Designing a minibinder against a bacterial cyclic nucleotide-binding domain-containing protein

The starting design is a 64-residue minibinder whose two helices lie against a bacterial cyclic nucleotide-binding domain-containing protein. All structures and binding changes described here are computed predictions, not measurements.

Target sequence: MKKKKDISGPLTRQMMKGDIVCAAGEHDSSLYIIHSGRLLVFVTDGTKVTPLAYLGEGEYIGELSFFDGEPRSAHVICVEDSTLIEIPVSEIQKQFPDWLVTMAKSITQKLRNSSELIRQKGIRKQNVETIKPLTIEEQRDYYRFLQGYLQDNPLSPHE

Starting design: SFPEIILMILPNLLITYLLLQKILNGNNSEEEIRELIRELERSRRRPRRRFREFFRELEEEEEQ

This is the structural model for those sequences.
């Protein structure tokens, strides 16, 4: 069934625990704001799932891709039933003058460059490992949910 | 209806960039880096009050 909530503003998305919000490599650039629930940002290397951050009510995700159009760099899963407000990237061009959009893209690219330099220097690894490791069950379940999502939403390697 | 969302996030992008510059350019101890990372996390959560107001406004319009 199609949802008919995106005619005049942000889309409200009802998500269940285990639902994938987005996957690394996807070109979906929507901004998400968490109305309720809890999300996990994670990356994979083969079958290994590495958690990066938990996000809750009033936090946002996907802002870098939203502003600069680059593909998602991580996967996001709902670890609780969640309600998200989705703002498609097309809404920014409809609502804002070009100079503001250009400024946002510029700030975003500078932020990505700074983050990359921090990673290259190893600064963040020393001070960021505060997230509890996933249990074996969580590792298995999140990987399985991601695989199911990617089967239904394949990445395009030529894009 | 989205100008408010952008106005809530853009300053936080700039603040985040400036904090990362402090991490990159300073002679920081491990404790100082930890504090800067906590400040990054606080900055990301700063708009929560305004977002709750926005959510309430959306809910009022949907009750029609």
């Amino acid at each position: 069934m199609k949802k008919k909530k995106d005619i005049s503003g942000p889309l409200t998305r009802q998500m269940m625990k285990g639902d994938i919000v987005c996957a690394a490599g996807e070109h979906d650039s929507s901004l998400y704001i968490i109305h309720s629930g809890r999300l996990l940002v994670f990356v994979t290397d083969g079958t290994k799932v590495t958690p990066l951050a938990y996000l809750g009510e009033g936090e946002y995700i996907g802002e870098l891709s939203f502003f600069d159009g680059e593909p998602r760099s991580a996967h996001v899963i709902c670890v609780e039933d969640s309600t998200l407000i989705e703002i498609p990237v097309s809404e920014i061009q409809k609502q804002f003058p070009d100079w503001l959009v250009t400024m946002a893209k510029s700030i975003t690219q500078k932020l990505r460059n700074s983050s990359e330099l921090i990673r290259q220097k190893g600064i963040r690894k020393q001070n960021v490992e505060t997230i509890k490791p996933l249990t074996i069950e969580e590792q298995r379940d999140y990987y399985r949910f991601l695989q199911g999502y990617l089967q239904d939403n394949p990445l395009s390697p030529h894009e | 209806s989205f100008p408010e969302i952008i106005l809530m996030i853009l300053p936080n992008l700039l603040i985040t960039y400036l904090l990362l510059q402090k991490i990159l350019n300073g002679n920081n101890s491990e404790e100082e880096i930890r504090e800067l990372i906590r400040e990054l996390e606080r900055s990301r959560r700063r708009p929560r009050r305004r977002f709750r107001e926005f959510f309430r406004e959306l809910e009022e319009e949907e009750e029609q």

The binder's first helix presents mostly hydrophobic side chains to a surface running from the target's Pro10 and Ile87, past Phe67 and Leu111, to Ile118. The second helix covers the target's strand residues Ile33, His35 and Tyr60 and forms salt bridges with its Glu57 and Glu63. Each variant is made from the current lead, initially this design, and compared with it. Substitutions are always in the binder.

1. This variant has tyrosine in place of Asn12, which grazes the target's Tyr60, and tryptophan in place of Thr16, which rests on its Leu111. The predicted effect is to weaken binding greatly. No reliable pose emerges, perhaps because two large rings crowd the interface.

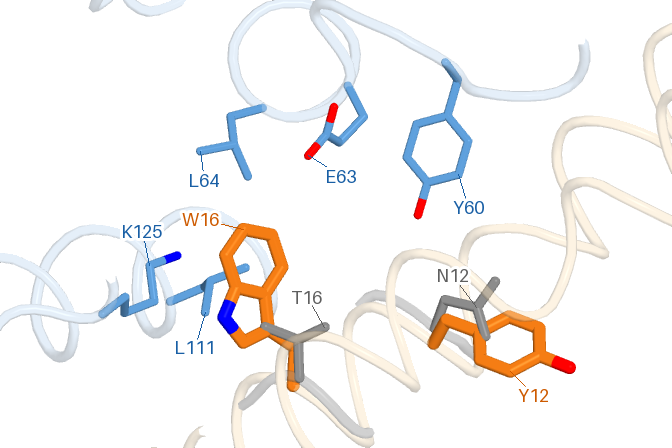
Tyr12 and Trp16 near the target's Tyr60 and Leu111, with old side chains gray, new ones orange and target residues blue. Here and below, any dashes link polar atoms that lie close in one sampled model; the discussion ignores those that don't recur across predictions.

2. Leucine goes in place of Ile5, glutamine in place of Arg44 and histidine in place of Phe51. On the target, Ile5 touches Ile33 and Ile87, Arg44 bonds to Glu63 and the Tyr60 backbone, and Phe51 covers Ile33, Gly58 and Tyr60. Owing to these changes, the modelled complex weakens. His51 gains a hydrogen bond to the target's Gly58 backbone but leaves its Ile33, and Leu5 leaves its Ile87. Neutral Gln44 keeps neither of arginine's bonds, a plausible part of the cost.

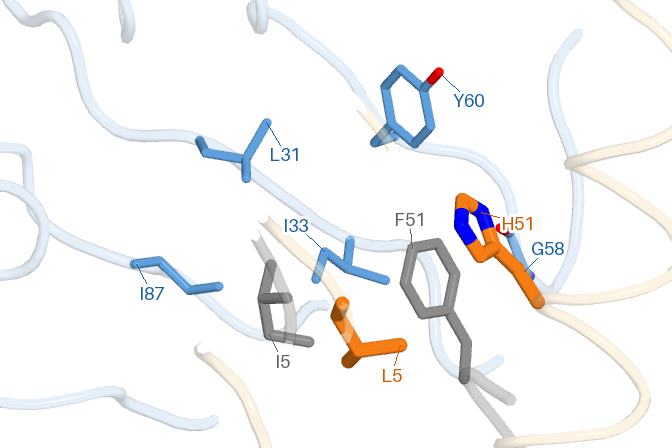
His51 and Leu5 with the target's Ile33, Gly58, Tyr60 and Ile87.

3. Here we have valine in place of Phe2, leucine in place of Ile9, aspartate in place of Tyr17 and methionine in place of Arg44. On the target, Phe2 touches Gly9, Pro10, Ile87 and Glu91; Ile9 touches Leu31, Tyr60 and Phe67; Tyr17 touches Lys110 and Ser114; and Arg44 pairs with Glu63. Carrying these substitutions, the binder forms a weaker predicted interaction than the current lead. Leu9 keeps its partners and Asp17 hydrogen-bonds to the target's Ser114, but Val2 loses the target's Gly9 and Ile87. Met44 makes no lasting contact, again suggesting that arginine matters.

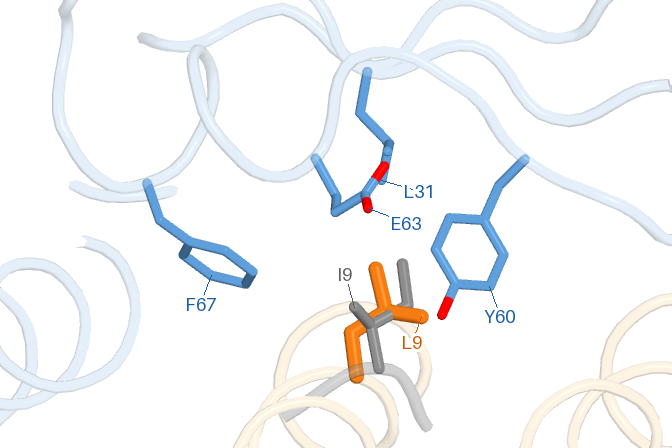
Leu9 with the target's Leu31, Tyr60, Glu63 and Phe67.

4. We put methionine in place of Leu10, glutamine in place of Leu24 and tryptophan in place of Arg48. On the target, Leu10 meets Phe67, Leu100 and Ala104; Leu24 meets Ser114, Leu117 and Ile118; and Arg48 meets Gly58. Once these changes are made, the binder is expected to grip far more loosely, with no dependable pose. Polar glutamine may suit that largely hydrophobic patch poorly, though any of the three could be responsible.

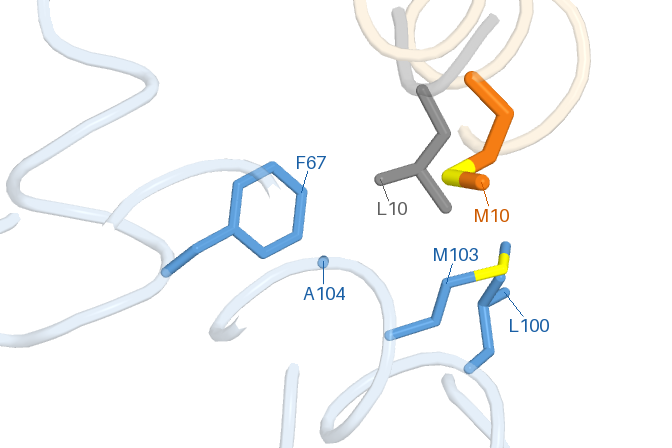
Met10 with the target's Phe67, Leu100, Met103 and Ala104.

5. This variant has leucine in place of Phe2, which lies by the target's Pro10 and Ile87, and tryptophan in place of Tyr17, which lies on its Lys110 and Ser114. Versus the current lead, it is predicted to be the stronger binder, and both substitutions are carried forward. Leu2 retains the target's Pro10, Ile87 and Glu91, while Trp17 adds contact with its Leu111 and a hydrogen bond to its Ser114. The larger ring and its NH donor may explain the gain, but neither change is tested alone.

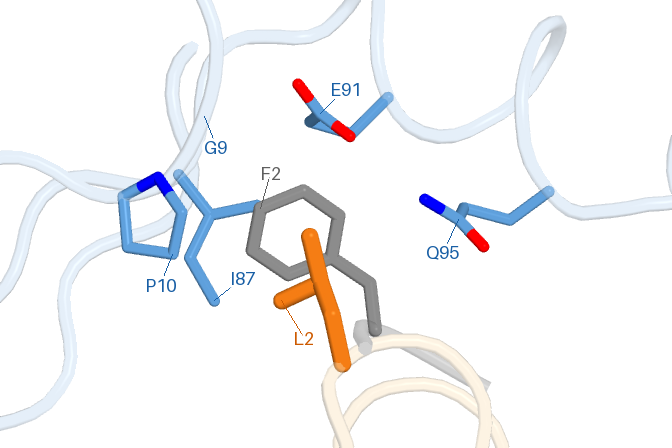
Leu2 with the target's Gly9, Pro10, Ile87 and Glu91.

6. Aspartate goes in place of Leu14, methionine in place of Ile33 and asparagine in place of Leu58. The old residues touch, respectively, the target's Ile107 (lightly), Ile123, and Pro10 and Ile85. What this does to predicted binding is weaken it severely, leaving the pose uncertain. Polar groups beside hydrophobic partners probably give up water without compensation.

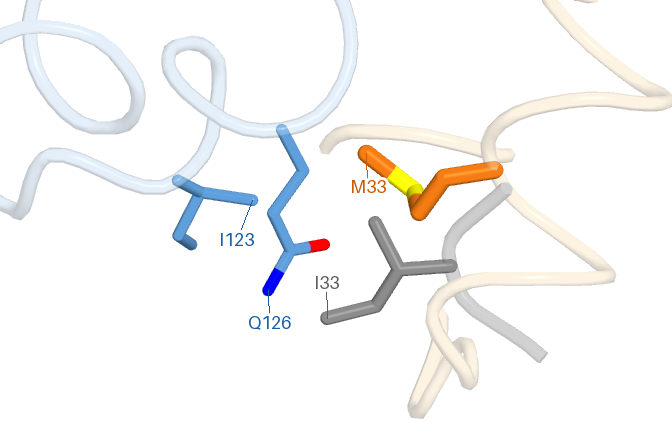
Met33, overlaid on the earlier design's pose, with the target's Ile123 and Gln126.

7. Next come glutamine in place of Ile33, which touches the target's Ile123, and tyrosine in place of Phe51, which covers its Ile33, Gly58 and Tyr60. With this pair, the computed complex weakens sharply. Gln33 only brushes its partner, Tyr51 has no stable contact, and the binder's Arg45 loses a salt bridge to the target's Glu59. Added polarity may unseat the second helix.

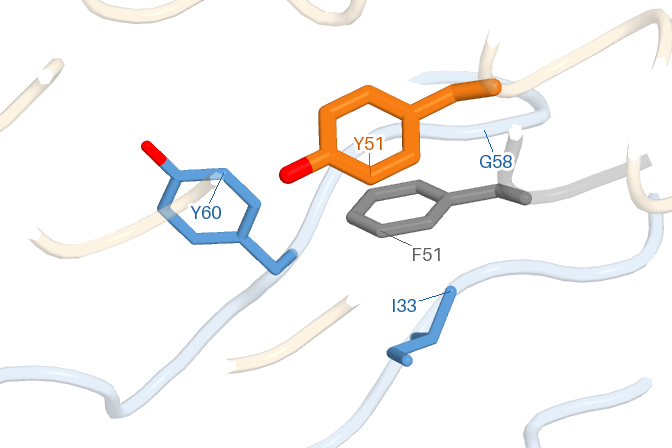
Tyr51 with the target's Ile33, Gly58 and Tyr60.

8. This variant has glutamine in place of Leu7, which rests on the target's Phe96, and isoleucine in place of Leu20, which touches its Ser114 and Ile118. Its predicted interaction is much weaker than the current lead's, and no trustworthy pose results. Glutamine removes a hydrophobic contact, while isoleucine, branched near the backbone, may fit the helix less well.

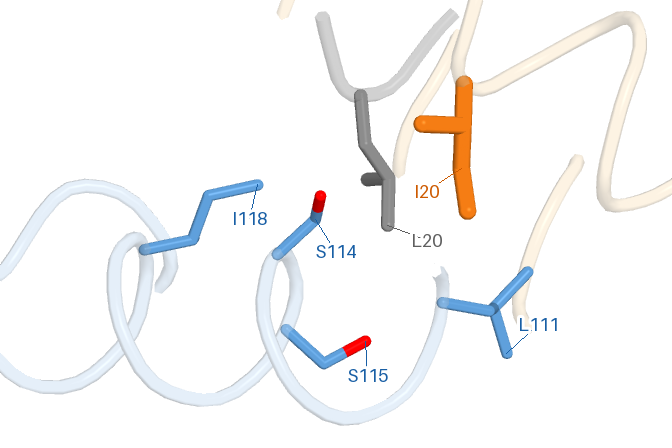
Ile20, overlaid on the earlier design's pose, with the target's Leu111, Ser114 and Ile118.

9. We put asparagine in place of Pro3, valine in place of Leu13, leucine in place of Ile33 and glutamate in place of Pro47. These positions touch the target's Gln95, Phe67, Ile123 and, faintly, Tyr60, respectively. So changed, the binder is expected to hold on far more loosely, without a settled pose. Valine may be too short to reach the target's Phe67, although this is also another setback involving the binder's Ile33.

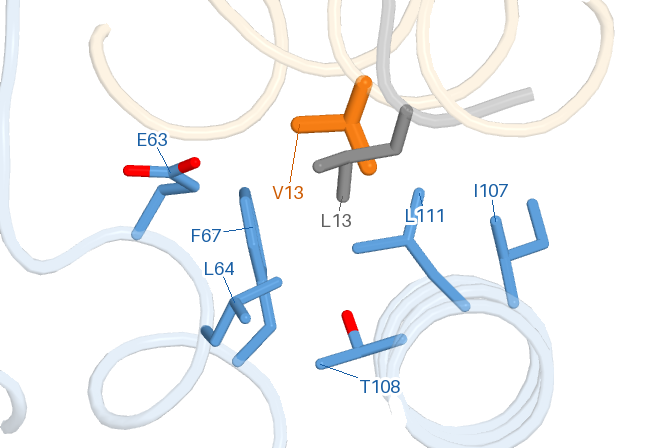
Val13, overlaid on the earlier design's pose, with the target's Leu64, Phe67 and Leu111.

10. Leucine goes in place of Ile6, serine in place of Asn25 and phenylalanine in place of Ile37. Ile6 touches the target's Phe66, Phe67 and Phe96, Asn25 has no regular partner, and Ile37 touches the target's Asn127. Predictions make this variant about as good a binder as the current lead, which stays. Leu6 trades the target's Phe67 for Gln95, Ser25 remains free, and Phe37 moves to the target's Ile123, Lys125 and Val128. The exchanges appear to balance.

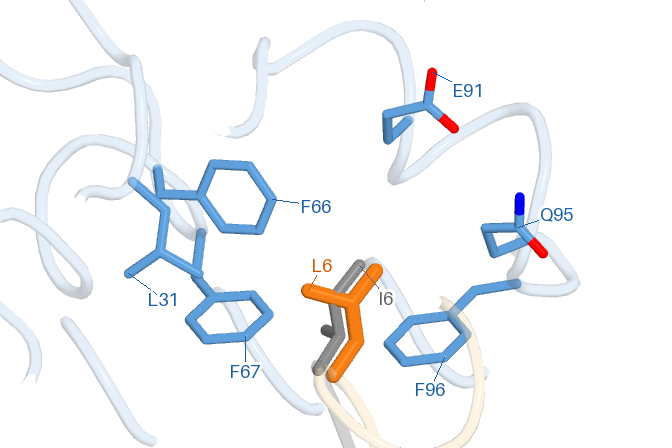
Leu6 with the target's Phe66, Phe67, Gln95 and Phe96.

11. Here we have lysine in place of Leu2, aspartate in place of Glu41 and serine in place of Glu59. Leu2 touches the target's Pro10, Ile87 and Glu91, Glu41 lacks a steady partner, and the binder's Glu59 skims the target's His35. The predicted effect is a large loss of binding. Asp41 gains a salt bridge to the target's Arg124, but Lys2 and Ser59 hold nothing, and the binder's Arg52 loses the target's Glu57. A charge probably suits the mostly nonpolar site around position 2 poorly.

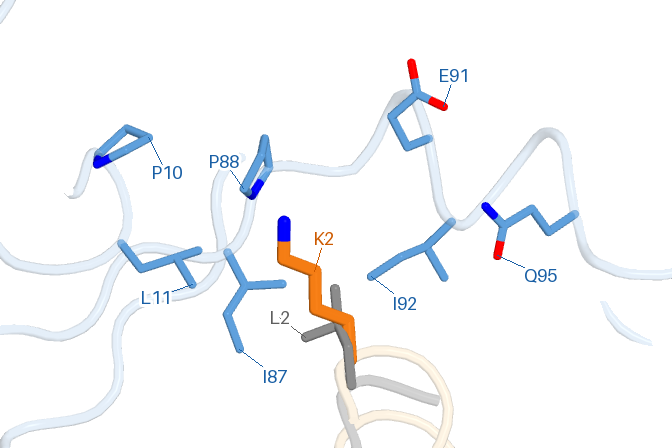
Lys2 with the target's Pro10, Ile87 and Glu91.

12. This variant has phenylalanine in place of Arg44, lysine in place of Arg48, tyrosine in place of Phe51 and valine in place of Phe55. The arginines hydrogen-bond to the target's backbone at Tyr60 and Glu57, respectively. Both phenylalanines touch the target's Ile33, and Phe55 also reaches its Ile34, His35 and Ile85. Owing to these changes, the modelled complex weakens drastically and its pose is unresolved. Polar bonds and hydrophobic packing are probably disturbed together.

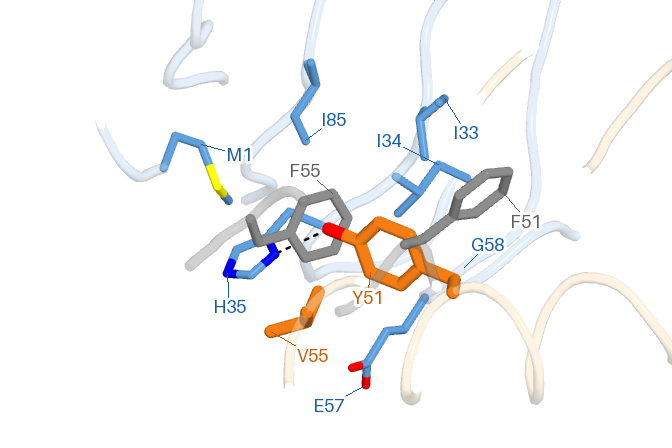
Tyr51 and Val55 with the target's Ile33, His35, Gly58 and Ile85.

13. Tyrosine goes in place of Arg44, the partner of the target's Tyr60 and Glu63, and isoleucine in place of Glu59, which skims the target's His35. Carrying both, the binder forms a far weaker predicted interaction, with no reliable pose. All four replacements of Arg44 remove its charge and accompany losses, which suggests that the salt bridge matters.

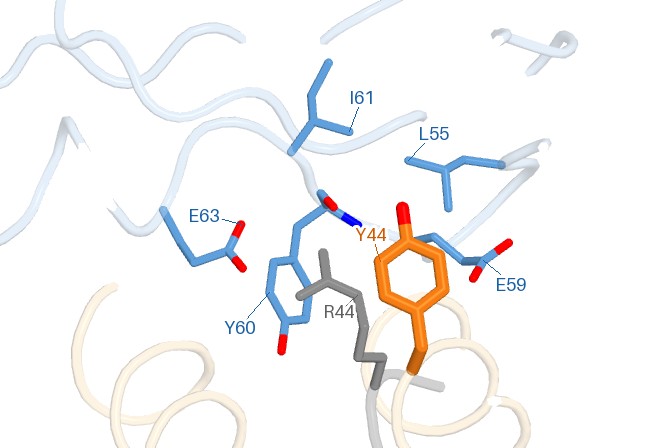
Tyr44, overlaid on the earlier design's pose, with the target's Glu59, Tyr60 and Glu63.

14. We put methionine in place of Ile9, which touches the target's Leu31, Tyr60, Glu63 and Phe67, and glutamine in place of Leu13, which also meets its Phe67. The binder is then expected to grip much more loosely, and its placement is uncertain. Both changes may disturb the hydrophobic cover over the same ring.

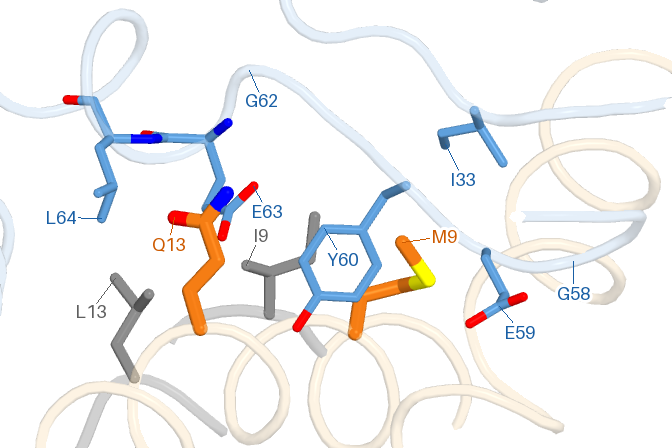
Gln13 and Met9, overlaid on the earlier design's pose, with the target's Tyr60, Glu63 and Leu64.

15. This variant has arginine in place of Pro3, leucine in place of Ile6, glutamate in place of Leu13 and lysine in place of Leu19. On the target, Pro3 touches Gln95, Ile6 touches Phe66, Phe67 and Phe96, and Leu13 touches Phe67; Leu19 has no steady partner. Versus the current lead, it is predicted to be much the weaker binder, with no dependable pose. Leu6 is tolerated in variant 10, so suspicion falls more on Glu13: shorter, polar and charged replacements there all accompany large losses.

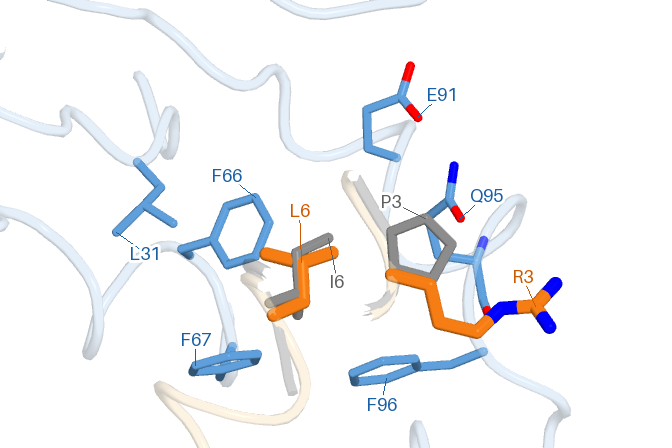
Leu6 and Arg3 with the target's Phe66, Phe67, Gln95 and Phe96.

16. Tyrosine goes in place of Leu2, which touches the target's Pro10, Ile87 and Glu91, and leucine in place of Pro3, which touches its Gln95. What this does to predicted binding is weaken it. Tyr2 gives up those partners for the target's Ile92, and Leu3 shifts to its Phe96. The start of the helix may fit less well.

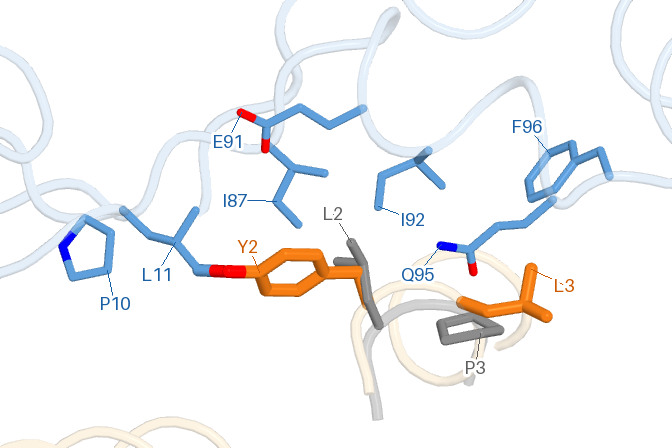
Tyr2 and Leu3 with the target's Pro10, Ile87, Ile92 and Phe96.

17. Here we have arginine in place of Pro3, beside the target's Gln95, and leucine in place of Phe55, which covers its Ile33, Ile34, His35 and Ile85. The computed complex stays about as strong, and the current lead is kept. Arg3 adds the target's Phe96, while Leu55 loses only its Ile34. Leucine seems large enough for this patch.

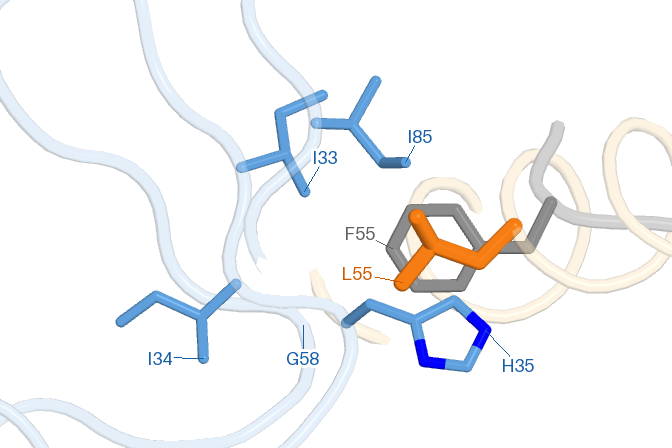
Leu55 of the binder with the target's Ile33, Ile34, His35 and Ile85.

18. We put tyrosine in place of Leu20, glutamine in place of Arg34 and phenylalanine in place of Ile37. Leu20 touches the target's Ser114 and Ile118, Arg34 has no lasting contact, and Ile37 touches the target's Asn127. Carrying these, the binder forms a stronger predicted interaction and becomes the current lead. Tyr20 adds the target's Leu111 and Ser115, and Gln34 hydrogen-bonds to its backbone at Arg124 and Gln126. Phe37 lies along the target's Ile123 to Lys125, and the binder's Glu41 gains a salt bridge to that lysine. Since Phe37 brings no net gain in variant 10, Tyr20, Gln34 or the combination probably helps.

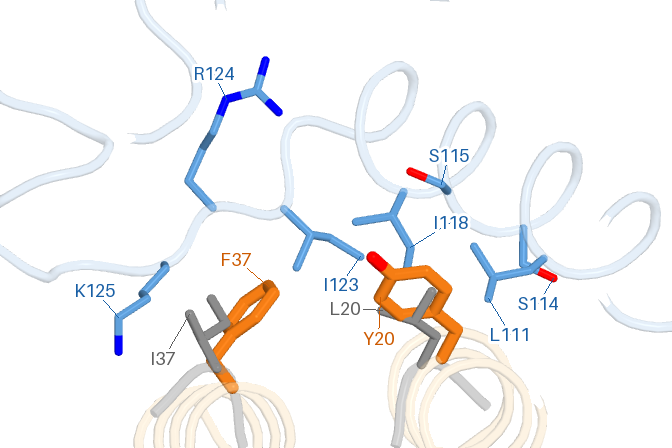
Tyr20 and Phe37 with the target's Leu111, Ser115, Ile118, Ile123 and Lys125.

19. Leucine goes in place of Ile6, isoleucine in place of Arg52, tryptophan in place of Phe54 and leucine in place of Phe55. On the target, Ile6 touches Phe66, Phe67 and Phe96; Arg52 pairs with Glu57; Phe54 grazes Ile85; and Phe55 covers the patch around Ile33 and His35. Once these changes are made, the binder is predicted to grip more tightly, and all four are kept. Trp54 spans the target's Pro10, Ile33 and Ile85, and Ile52 trades the salt bridge for packing against its Glu57 and Gly58. Leu6 exchanges the target's Phe67 for Ile87 and Gln95, while Leu55 keeps its Ile33, His35 and Ile85. Both leucines appear earlier in neutral variants, so Trp54 and Ile52 are the likelier contributors.

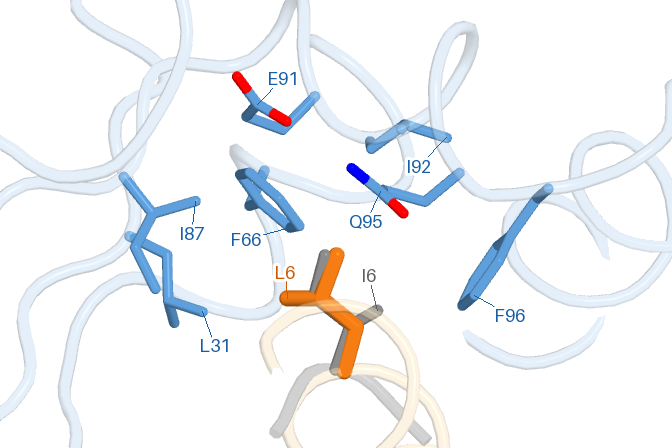
Leu6 with the target's Phe66, Ile87, Gln95 and Phe96.

The best design is variant 19, which also carries the substitutions of variants 5 and 18. Its interface is modelled with confidence, and it is predicted to bind far better than the starting design.

Final design: SLPEILLMILPNLLITWLLYQKILNGNNSEEEIQELFRELERSRRRPRRRFIEWLRELEEEEEQ

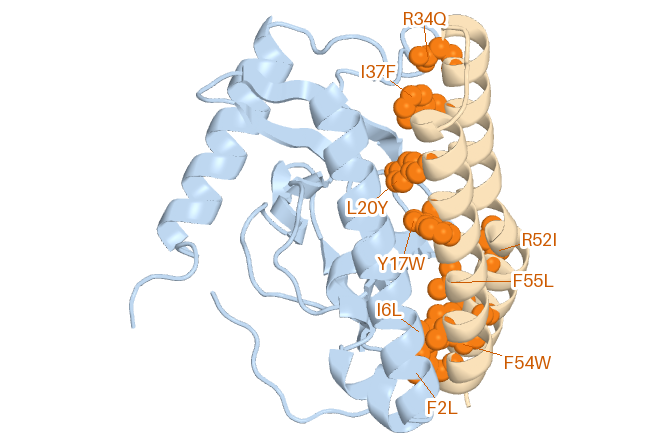
The final complex, with the target pale blue, the binder pale orange and side chains that differ from the start as orange spheres.

What does this target want? Because substitutions come in groups, each preference is an inference. Along the first helix, the predictions favor a continuous hydrophobic face: leucine at 2, 7, 10, 13 and 24, leucine or isoleucine at 6, and isoleucine at 9, much of it around the target's Phe67 and Phe96. Trp17 and Tyr20 suit the target helix that runs from Lys110 to Ile118.

On the second helix, the predictions favor Ile33, Gln34 and Phe37 against the target's loop from Ile123 to Gln126, combining packing with backbone hydrogen bonds. They favor Arg44 for the target's Glu63 and Tyr60 backbone, and Phe51, Trp54 and Leu55 over the target's Ile33, with Ile52 alongside. They disfavor replacing the binder's Arg44, Leu13 or Ile33, adding polarity at 2 or 51, and placing large rings at both 12 and 16.